# Antibody mutations against an archaeal phosphotyrosine phosphatase domain

The site posed a problem of mixed chemistry: an antibody had to cover exposed aromatic and aliphatic side chains while accommodating the acidic and basic groups beside them. The target was an archaeal protein containing a phosphotyrosine protein phosphatase I domain, and the binder was an antibody Fv. All structures and outcomes came from calculations on the interface, not from experiments.

Target sequence: MNILFVCKWNRFRSKVAEAIFNKINKNPRYKAQSCGFLPGLEISRDIIKAAKESGFPISKKQQGIDFKLLMWSDIIVIVADDIPKEMFERIHQINSKKVIFLGIKDVFGADTEKRKNTIKLIKENMEQLIGKI

Starting antibody: VH: DVQLQESGPSLVKPSQTLSLTCSVTGDSVMFFHFSWIRKFPGNRLEYMGYVLPFGITDYNPSLKSRISITRDTSKNQYYLDLNSVTTEDTATYYCANGYHVYWGQGTLVTVSA VL: DIVLTQSPATLSVTPGNSVSLSCRASQSIDYDLHWYQQKSHESPRLLIKAASTRESGIPSRFSGSGSGTDFTLSINSVETEDFGMYFCQQDKTLPYTFGGGTKLEIK

This is the structural model for those sequences.
């Protein structure tokens, strides 16, 4: 079972979702990756710090969504609120992939507390996701 | 290096279909999504629409059912068809990919009797 | 559709002076606002993404600020190569839209 976490930039929300999933998932048959709809914003030091201090360290590796990732995935989790749902609803209808939308807002600037609060929200959503699979 | 090049007619008569091709060359990059944008006389830019894998498209509502954006992955080419053109469709047409990081040079299309 | 209103339409400046260009959105687009430069006979060039992040290779005299509905592009110490058109663009909501542009010209 292959799960693809998607946000706009693959710098924060989807990176954290992947890291949390990998830490709390107990079933080795599930594999996770993350990507950005538009990879182009750097993963800043404050993002790395907030993730580490929250217990979910992330790597600096970034990737954009492509055909290979799309075909690899069985479940697509759109973590972000800033990706139009219409783009992915058609994929579900055509390829029978499961698409889940979380609607989580991005955090800009060096606001460590907002980032930690967002990480907590993502964690709650990952716990719910794992409970349903 | 990745290069995008628009090609097609520079003059189209009203009521005809405007057909353009964007050819992608260099680094063998296959783009996930691909866009057409046009610039009118007077410097107004309009996003026309995009195409994703599996023929998934989203079009600017202002173009309604007149527009078709397609792709041929074997040729790494992308196409724009705009039906029933009027003189108001006179513009420079650009192809672009990603969030418009790579742009073609643009091609001026004039719609005139 | 989200309307982006740019002002002024034309801005005349002597090289060496600094300028600010405004982009106002008809509804909140958070930080999903990008700035482009287009010189005569060239394709648009991405300058600033996500309101304030300079694209690679863009000179530090360009900076962006704002969020929600009000956004500013600042050019410190304008150089002769900076003259041309400047557009803002939003990608929060489909269809993506552009502002009407600001022409930066020599005074």
């Amino acid at each position: 079972m292959n799960i693809l976490f998607v946000c706009k930039w693959n710098r924060f929300r989807s990176k954290v979702a992947e890291a949390i999933f990998n830490k709390i998932n107990k079933n080795p048959r599930y594999k996770a990756q993350s990507c950005g709809f538009l990879p182009g914003l750097e993963i800043s030091r404050d993002i790395i710090k907030a993730a580490k201090e929250s217990g979910f360290p992330i790597s600096k590796k970034q990737q954009g969504i492509d055909f290979k990732l799309l075909m690899w995935s069985d479940i697509i989790v759109i973590v972000a609120d800033d990706i139009p749902k219409e783009m992915f609803e058609r994929i579900h209808q055509i390829n029978s992939k499961k698409v889940i939308f979380l609607g989580i807002k991005d955090v800009f600037g060096a606001d460590t507390e907002k980032r930690k609060n967002t990480i907590k929200l993502i964690k709650e959503n990952m716990e719910q996701l794992i409970g349903k699979i | 290096d990745v290069q995008l090049q628009e090609s097609g007619p520079s003059l189209v008569k009203p009521s005809q279909t405007l057909s353009l091709t964007c050819s992608v060359t260099g680094d063998s990059v296959m783009f996930f999504h691909f866009s057409w944008i046009r610039k009118f006389p007077g410097n107004r830019l309009e996003y026309m629409g995009y195409v994703l894998p599996f023929g998934i498209t989203d079009y600017n509502p202002s173009l309604k059912s007149r527009i078709s954006i397609t792709r041929d992955t074997s040729k790494n080419q992308y196409y724009l068809d705009l039906n029933s053109v009027t003189t108001e469709d006179t513009a420079t047409y650009y192809c672009a990919n990603g969030y418009h990081v790579y742009w073609g040079q643009g091609t001026l299309v004039t719609v005139s009797a | 559709d989200i309307v982006l209103t740019q002002s002024p339409a034309t801005l005349s400046v002597t090289p060496g002076n600094s300028v600010s260009l405004s982009c106002r959105a008809s509804q909140s687009i958070d930080y999903d606002l990008h700035w482009y430069q287009q010189k005569s006979h060239e394709s648009p060039r991405l300058l600033i993404k996500a309101a304030s992040t300079r694209e690679s290779g863009i000179p530090s005299r360009f900076s962006g600020s704002g969020s929600g509905t009000d956004f500013t592009l600042s050019i410190n110490s304008v150089e002769t190569e900076d003259f041309g058109m400047y557009f803002c663009q939003q990608d929060k909501t489909l269809p993506y839209t552009f502002g009407g542009g600001t022409k930066l010209e020599i005074k």

Numbering ran sequentially along each chain, without an antibody numbering scheme. Each variant was compared with the parent sequence, the best design up to that point.

## 1. Light-chain Y31P

Light-chain Y31, in CDR-L1, rested against target F108. Proline here was predicted to be harmful, and the parent sequence stayed. No reliable binding pose emerged. Proline may have cost the aromatic contact or distorted the loop.

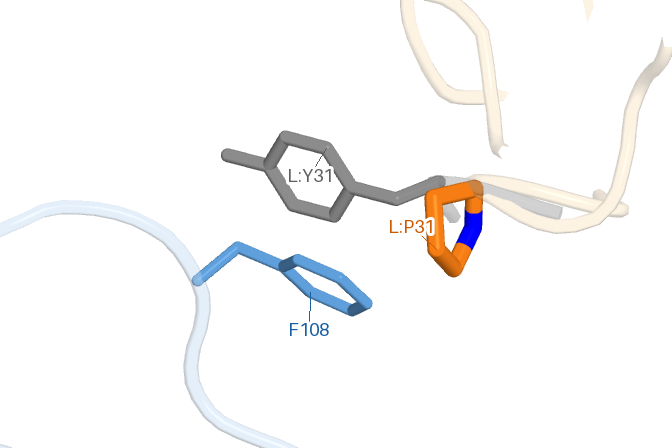
Light-chain Y31P beside target F108, with the old side chain gray, the new one orange and target residues blue. These views use one predicted model apiece and draw its polar contacts as dashes; only those that persist from model to model count as bonds in the text.

## 2. Light-chain Y96W

Light-chain Y96, in CDR-L3, only grazed target F37. The modelled interface improved with tryptophan, which was carried forward. The larger ring packed against target F37, P84 and M87, probably filling nonpolar space that tyrosine had left open.

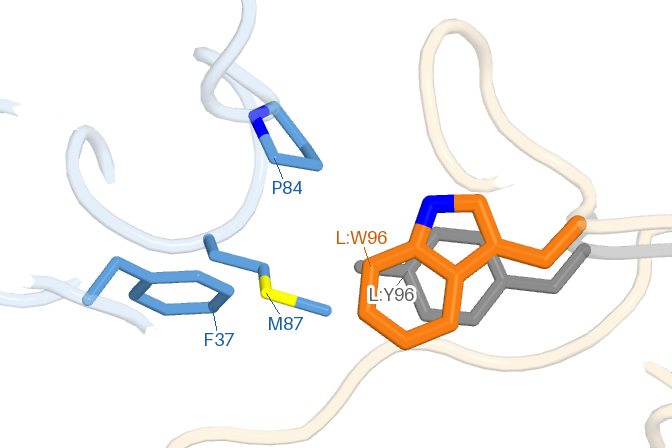
Light-chain Y96W with target F37, P84 and M87.

## 3. Heavy-chain G98D and light-chain L94R

Heavy-chain G98, in CDR-H3, brushed target L38, while light-chain L94 lay against target P84. The pair was expected to hurt badly and was dropped. The complex could not be modelled with confidence. Both mutations put charge beside nonpolar residues, so either might have been responsible.

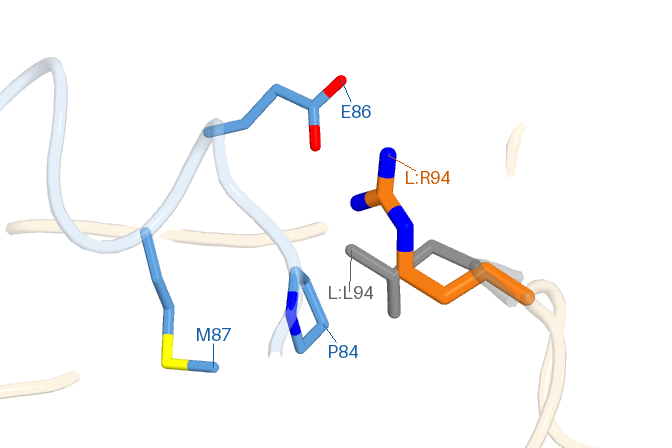
Light-chain L94R with target P84, E86 and M87.

## 4. Heavy-chain F54T, light-chain D32N and K92R

Heavy-chain F54 covered target F67, L70 and M71. Light-chain D32 formed a salt bridge with target K8 but sat near the like-charged D82, and light-chain K92 paired with target D81.

The combination was predicted to be helpful and became the parent sequence. Heavy-chain T54 made only marginal contact. Light-chain N32 hydrogen-bonded to target K8, while light-chain R92 kept the salt bridge and added a hydrogen bond to the target D81 backbone. Reduced repulsion and extra hydrogen bonding may have outweighed the lost packing, though no mutation was tested alone.

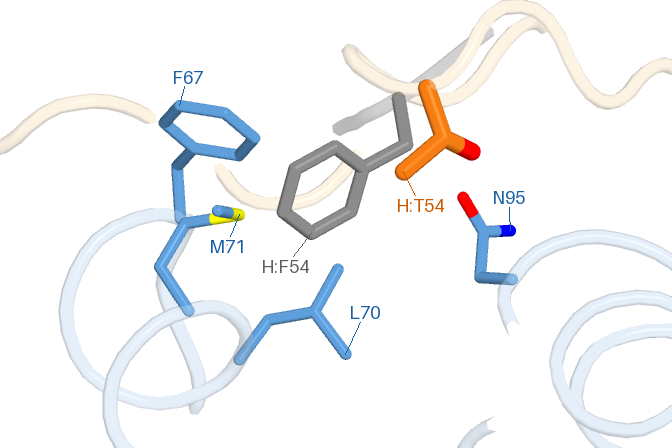
Heavy-chain F54T with target F67, L70, M71 and N95.

## 5. Heavy-chain M30N

Heavy-chain M30, in CDR-H1, packed against target F67 and shared a backbone hydrogen bond with it. Asparagine was expected to help and was kept. It settled against target D66, where a short polar side chain plausibly fitted better than methionine.

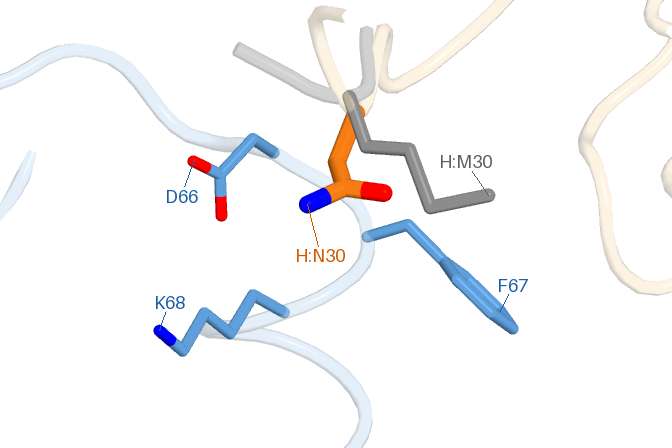
Heavy-chain M30N with target D66, F67 and K68.

## 6. Heavy-chain Y50L and P53R, light-chain Y31E

Heavy-chain Y50 and P53 touched target M87 and F67, respectively, and light-chain Y31 touched target F108. The modelled interface deteriorated, and the variant was discarded. The leucine and glutamate kept those partners, but the arginine found none, and heavy-chain Y99 lost its hydrogen bond to the target F37 backbone. A new salt bridge from light-chain D30 to target K105 apparently could not compensate.

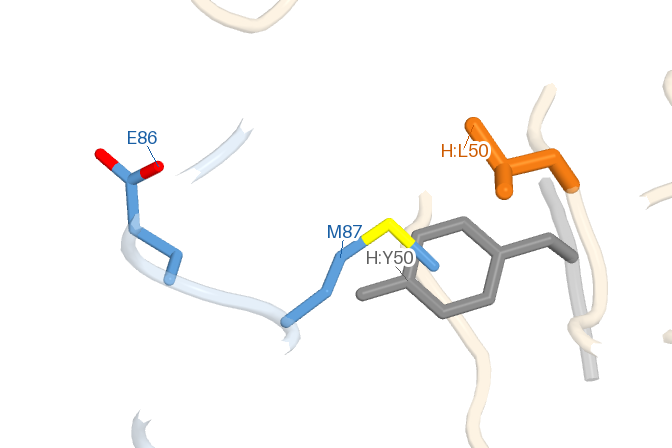
Heavy-chain Y50L with target E86 and M87.

## 7. Heavy-chain P53I

Heavy-chain P53, in CDR-H2, leaned on target F67. Isoleucine was predicted to be harmless but no better, so proline stayed. The contact persisted, suggesting that either nonpolar side chain served, although heavy-chain F32 lost touch with target D66.

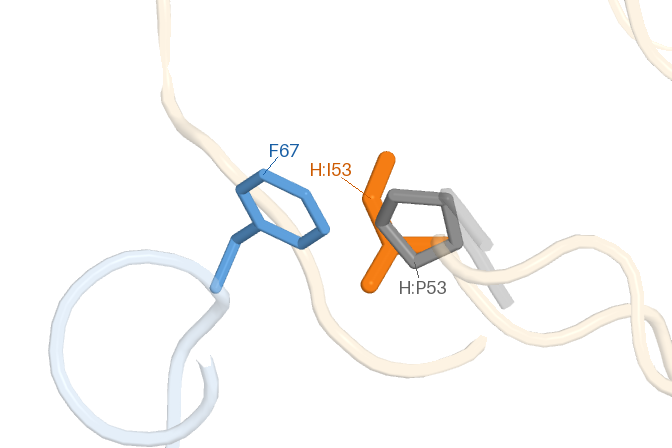
Heavy-chain P53I beside target F67.

## 8. Heavy-chain F32P and P53I

Heavy-chain F32 nestled among target F37, I65, D66, M87 and F88, while heavy-chain P53 met target F67. This variant was expected to hurt and was set aside. The new proline reached only target I65, whereas the isoleucine touched target D66, F67 and L70. Since P53I alone had been neutral, losing the aromatic ring was the likely cause.

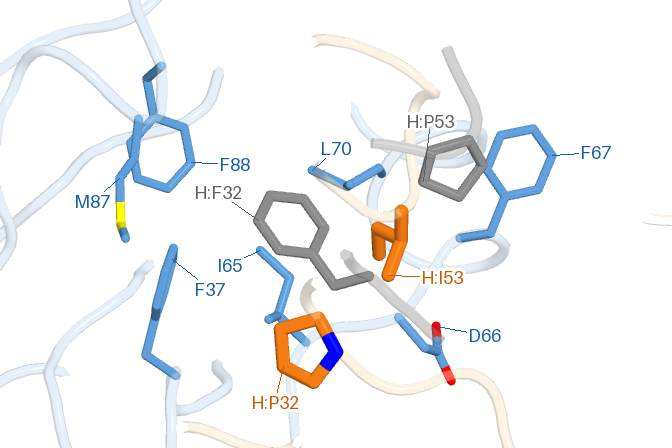
Heavy-chain F32P and P53I with target F37, I65, D66, F67, L70, M87 and F88.

## 9. Light-chain H34Y

Light-chain H34 made glancing contact with target W9 and L38. Tyrosine left the modelled interface essentially unchanged and was not adopted. It packed against both residues and hydrogen-bonded to target K8, and the contacts did not explain why this brought no gain.

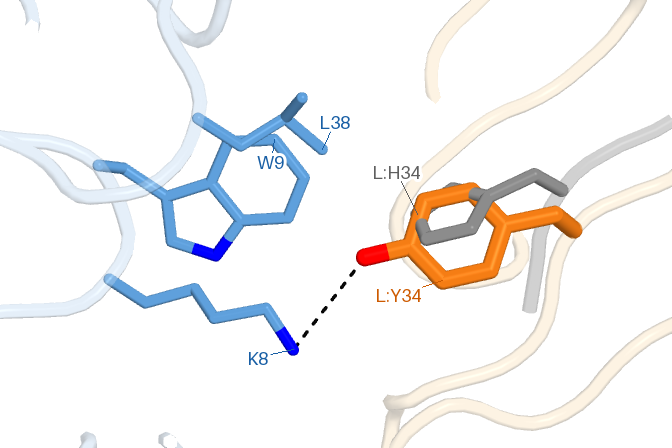
Light-chain H34Y with target K8, W9 and L38.

## 10. Heavy-chain I56E and Y99W, light-chain N32K

Heavy-chain I56 lay against target R90, I91 and I94. Heavy-chain Y99 packed against target F37 and L38 and hydrogen-bonded to the backbone of F37 and I65. Light-chain N32 hydrogen-bonded to target K8.

Together the mutations were predicted to be very harmful, and none was kept. No dependable pose was found. Possible causes were glutamate against nonpolar residues, loss of the tyrosine hydroxyl, and lysine facing another lysine.

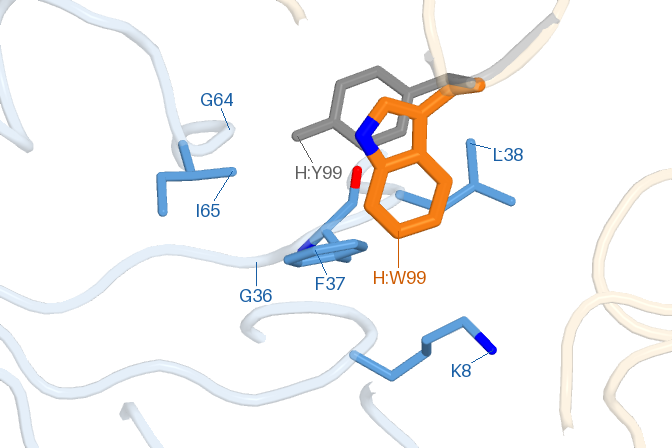
Heavy-chain Y99W, with the variant laid onto the earlier design's pose, among target K8, G36, F37, L38, G64 and I65.

## 11. Heavy-chain Y99M and light-chain N32K

Heavy-chain Y99 held target F37, L38 and I65, and light-chain N32 held target K8. The modelled interface deteriorated sharply, leaving the parent sequence in place. Again the pose was uncertain. Like variant 10, this one both removed the tyrosine and introduced the lysine, so their effects could not be separated.

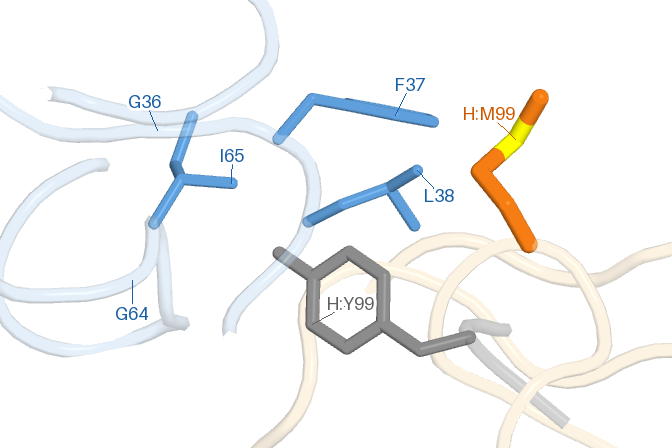
Heavy-chain Y99M with target G36, F37, L38, G64 and I65.

## 12. Heavy-chain P53I and light-chain D30I

Heavy-chain P53 contacted target F67, and light-chain D30 sat near the like-charged target D81. The pair was expected to hurt and was rejected. Heavy-chain I53 kept its contact, but light-chain I30 had no stable partner. Light-chain N32 switched from target K8 to D82, and heavy-chain Y99 lost its hydrogen bond to target F37. Given variant 7, D30I was the likelier cause, despite removing a possible repulsion.

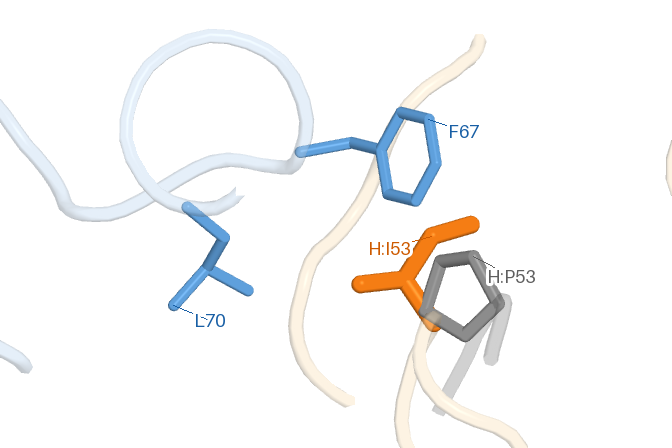
Heavy-chain P53I with target F67 and L70.

## 13. Heavy-chain Y50R

Heavy-chain Y50, in CDR-H2, packed against target M87. Arginine was predicted to be severely harmful, so tyrosine remained. The new side chain still reached target M87, but light-chain W96 lost contact with target P84. A charge in this nonpolar cluster was probably costly.

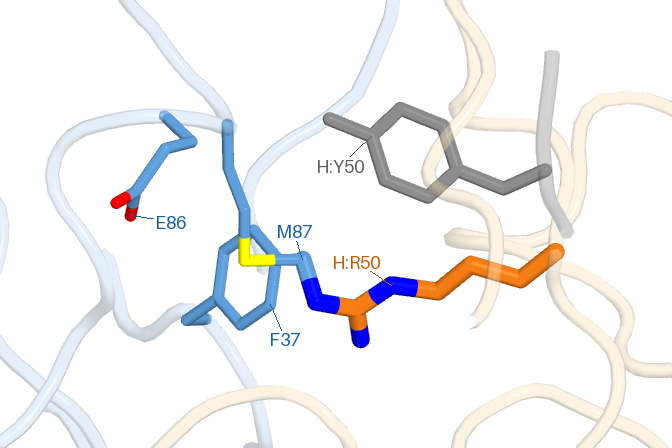
Heavy-chain Y50R with target F37, E86 and M87.

## 14. Heavy-chain F31L, light-chain D30G and Y31W

Heavy-chain F31 skimmed target F67, light-chain D30 lay near target D81, and light-chain Y31 met target F108. The modelled interface deteriorated, and the parent sequence was retained. Tryptophan preserved the F108 contact, while the leucine and glycine had no lasting partners. Heavy-chain Y99 again lost its hydrogen bond to target F37, but no single mutation could be blamed.

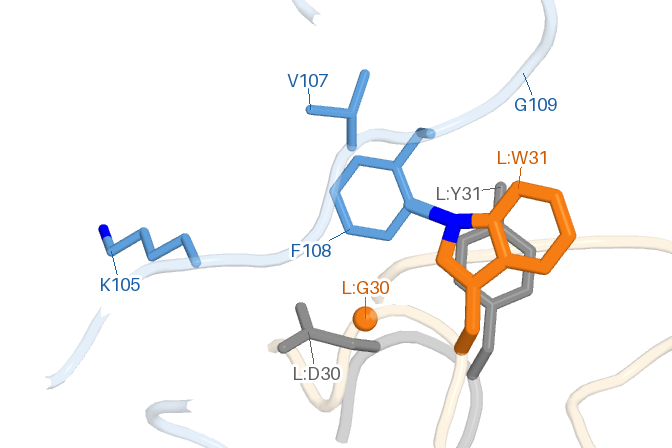
Light-chain Y31W and D30G with target K105, V107, F108 and G109.

## 15. Heavy-chain T57S and light-chain K49Q

Heavy-chain T57 scarcely reached target R90. Light-chain K49, a framework residue, packed against target G40 and L41 and hydrogen-bonded to the P39 backbone.

The pair was expected to help and was carried forward. Heavy-chain S57 hydrogen-bonded through its backbone to target R90. Light-chain Q49 kept the target P39 and L41 contacts and added a hydrogen bond to W9. Light-chain N32 moved from target K8 to D82, and light-chain R92 lost its bond to the target D81 backbone. A neutral amide may have suited this largely nonpolar loop surface, but either mutation could have supplied the gain.

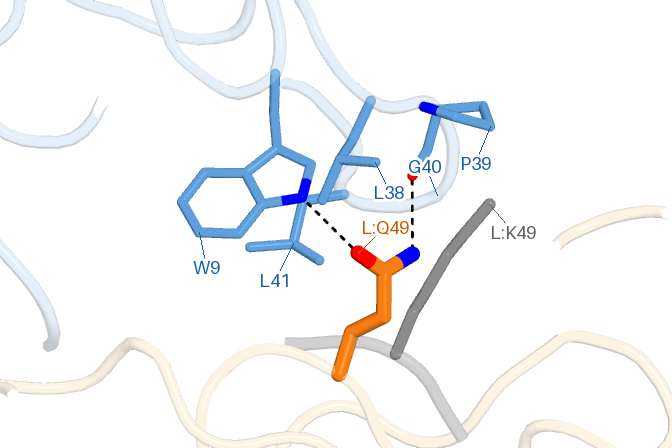
Light-chain K49Q with target W9, L38, P39, G40 and L41.

## 16. Heavy-chain P53I and G98L

Heavy-chain P53 rested on target F67, and heavy-chain G98 grazed target P39. The variant was predicted to be strongly harmful and was dropped. The pose shifted: the isoleucine touched target D66 and F67, the leucine met target M87, and heavy-chain F32 left target F37. With P53I neutral earlier, leucine probably demanded room that was unavailable.

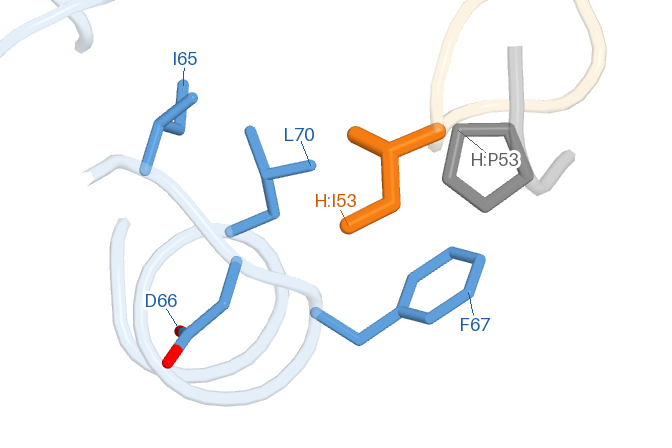
Heavy-chain P53I, with the old binder laid onto the new pose, beside target I65, D66, F67 and L70.

## What the predictions favored

Variant 15 was best overall, with a confidently modelled interface predicted to be far better than the starting one. It carried heavy-chain M30N, F54T and T57S and light-chain D32N, K49Q, K92R and Y96W.

Final antibody: VH: DVQLQESGPSLVKPSQTLSLTCSVTGDSVNFFHFSWIRKFPGNRLEYMGYVLPTGISDYNPSLKSRISITRDTSKNQYYLDLNSVTTEDTATYYCANGYHVYWGQGTLVTVSA VL: DIVLTQSPATLSVTPGNSVSLSCRASQSIDYNLHWYQQKSHESPRLLIQAASTRESGIPSRFSGSGSGTDFTLSINSVETEDFGMYFCQQDRTLPWTFGGGTKLEIK

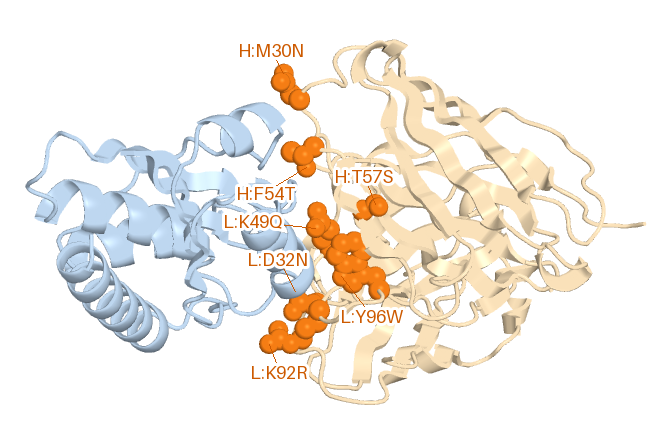
The final complex, with the target pale blue, the antibody pale orange and side chains that differ from the start shown as orange spheres.

The predictions favored aromatic side chains around target F37 and M87: heavy-chain F32, Y50 and Y99, with light-chain W96. Nonpolar packing extended through heavy-chain L52 and I56 at target I91, and light-chain Y31 at target F108. Heavy-chain position 53 accepted proline or isoleucine.

Around this core, the models preferred polar groups. Heavy-chain N30 suited target D66, and light-chain D91 and R92 formed salt bridges with target K8 and D81. Neutral amides at light-chain 32 and 49 also featured, although both arrived with other mutations.

The clearest things to avoid were arginine at heavy-chain 50, proline at light-chain 31 and, probably, proline at heavy-chain 32. On evidence from combined mutations only, the predictions also argued against enlarging heavy-chain G98, replacing heavy-chain Y99 or light-chain D30, and placing lysine opposite target K8.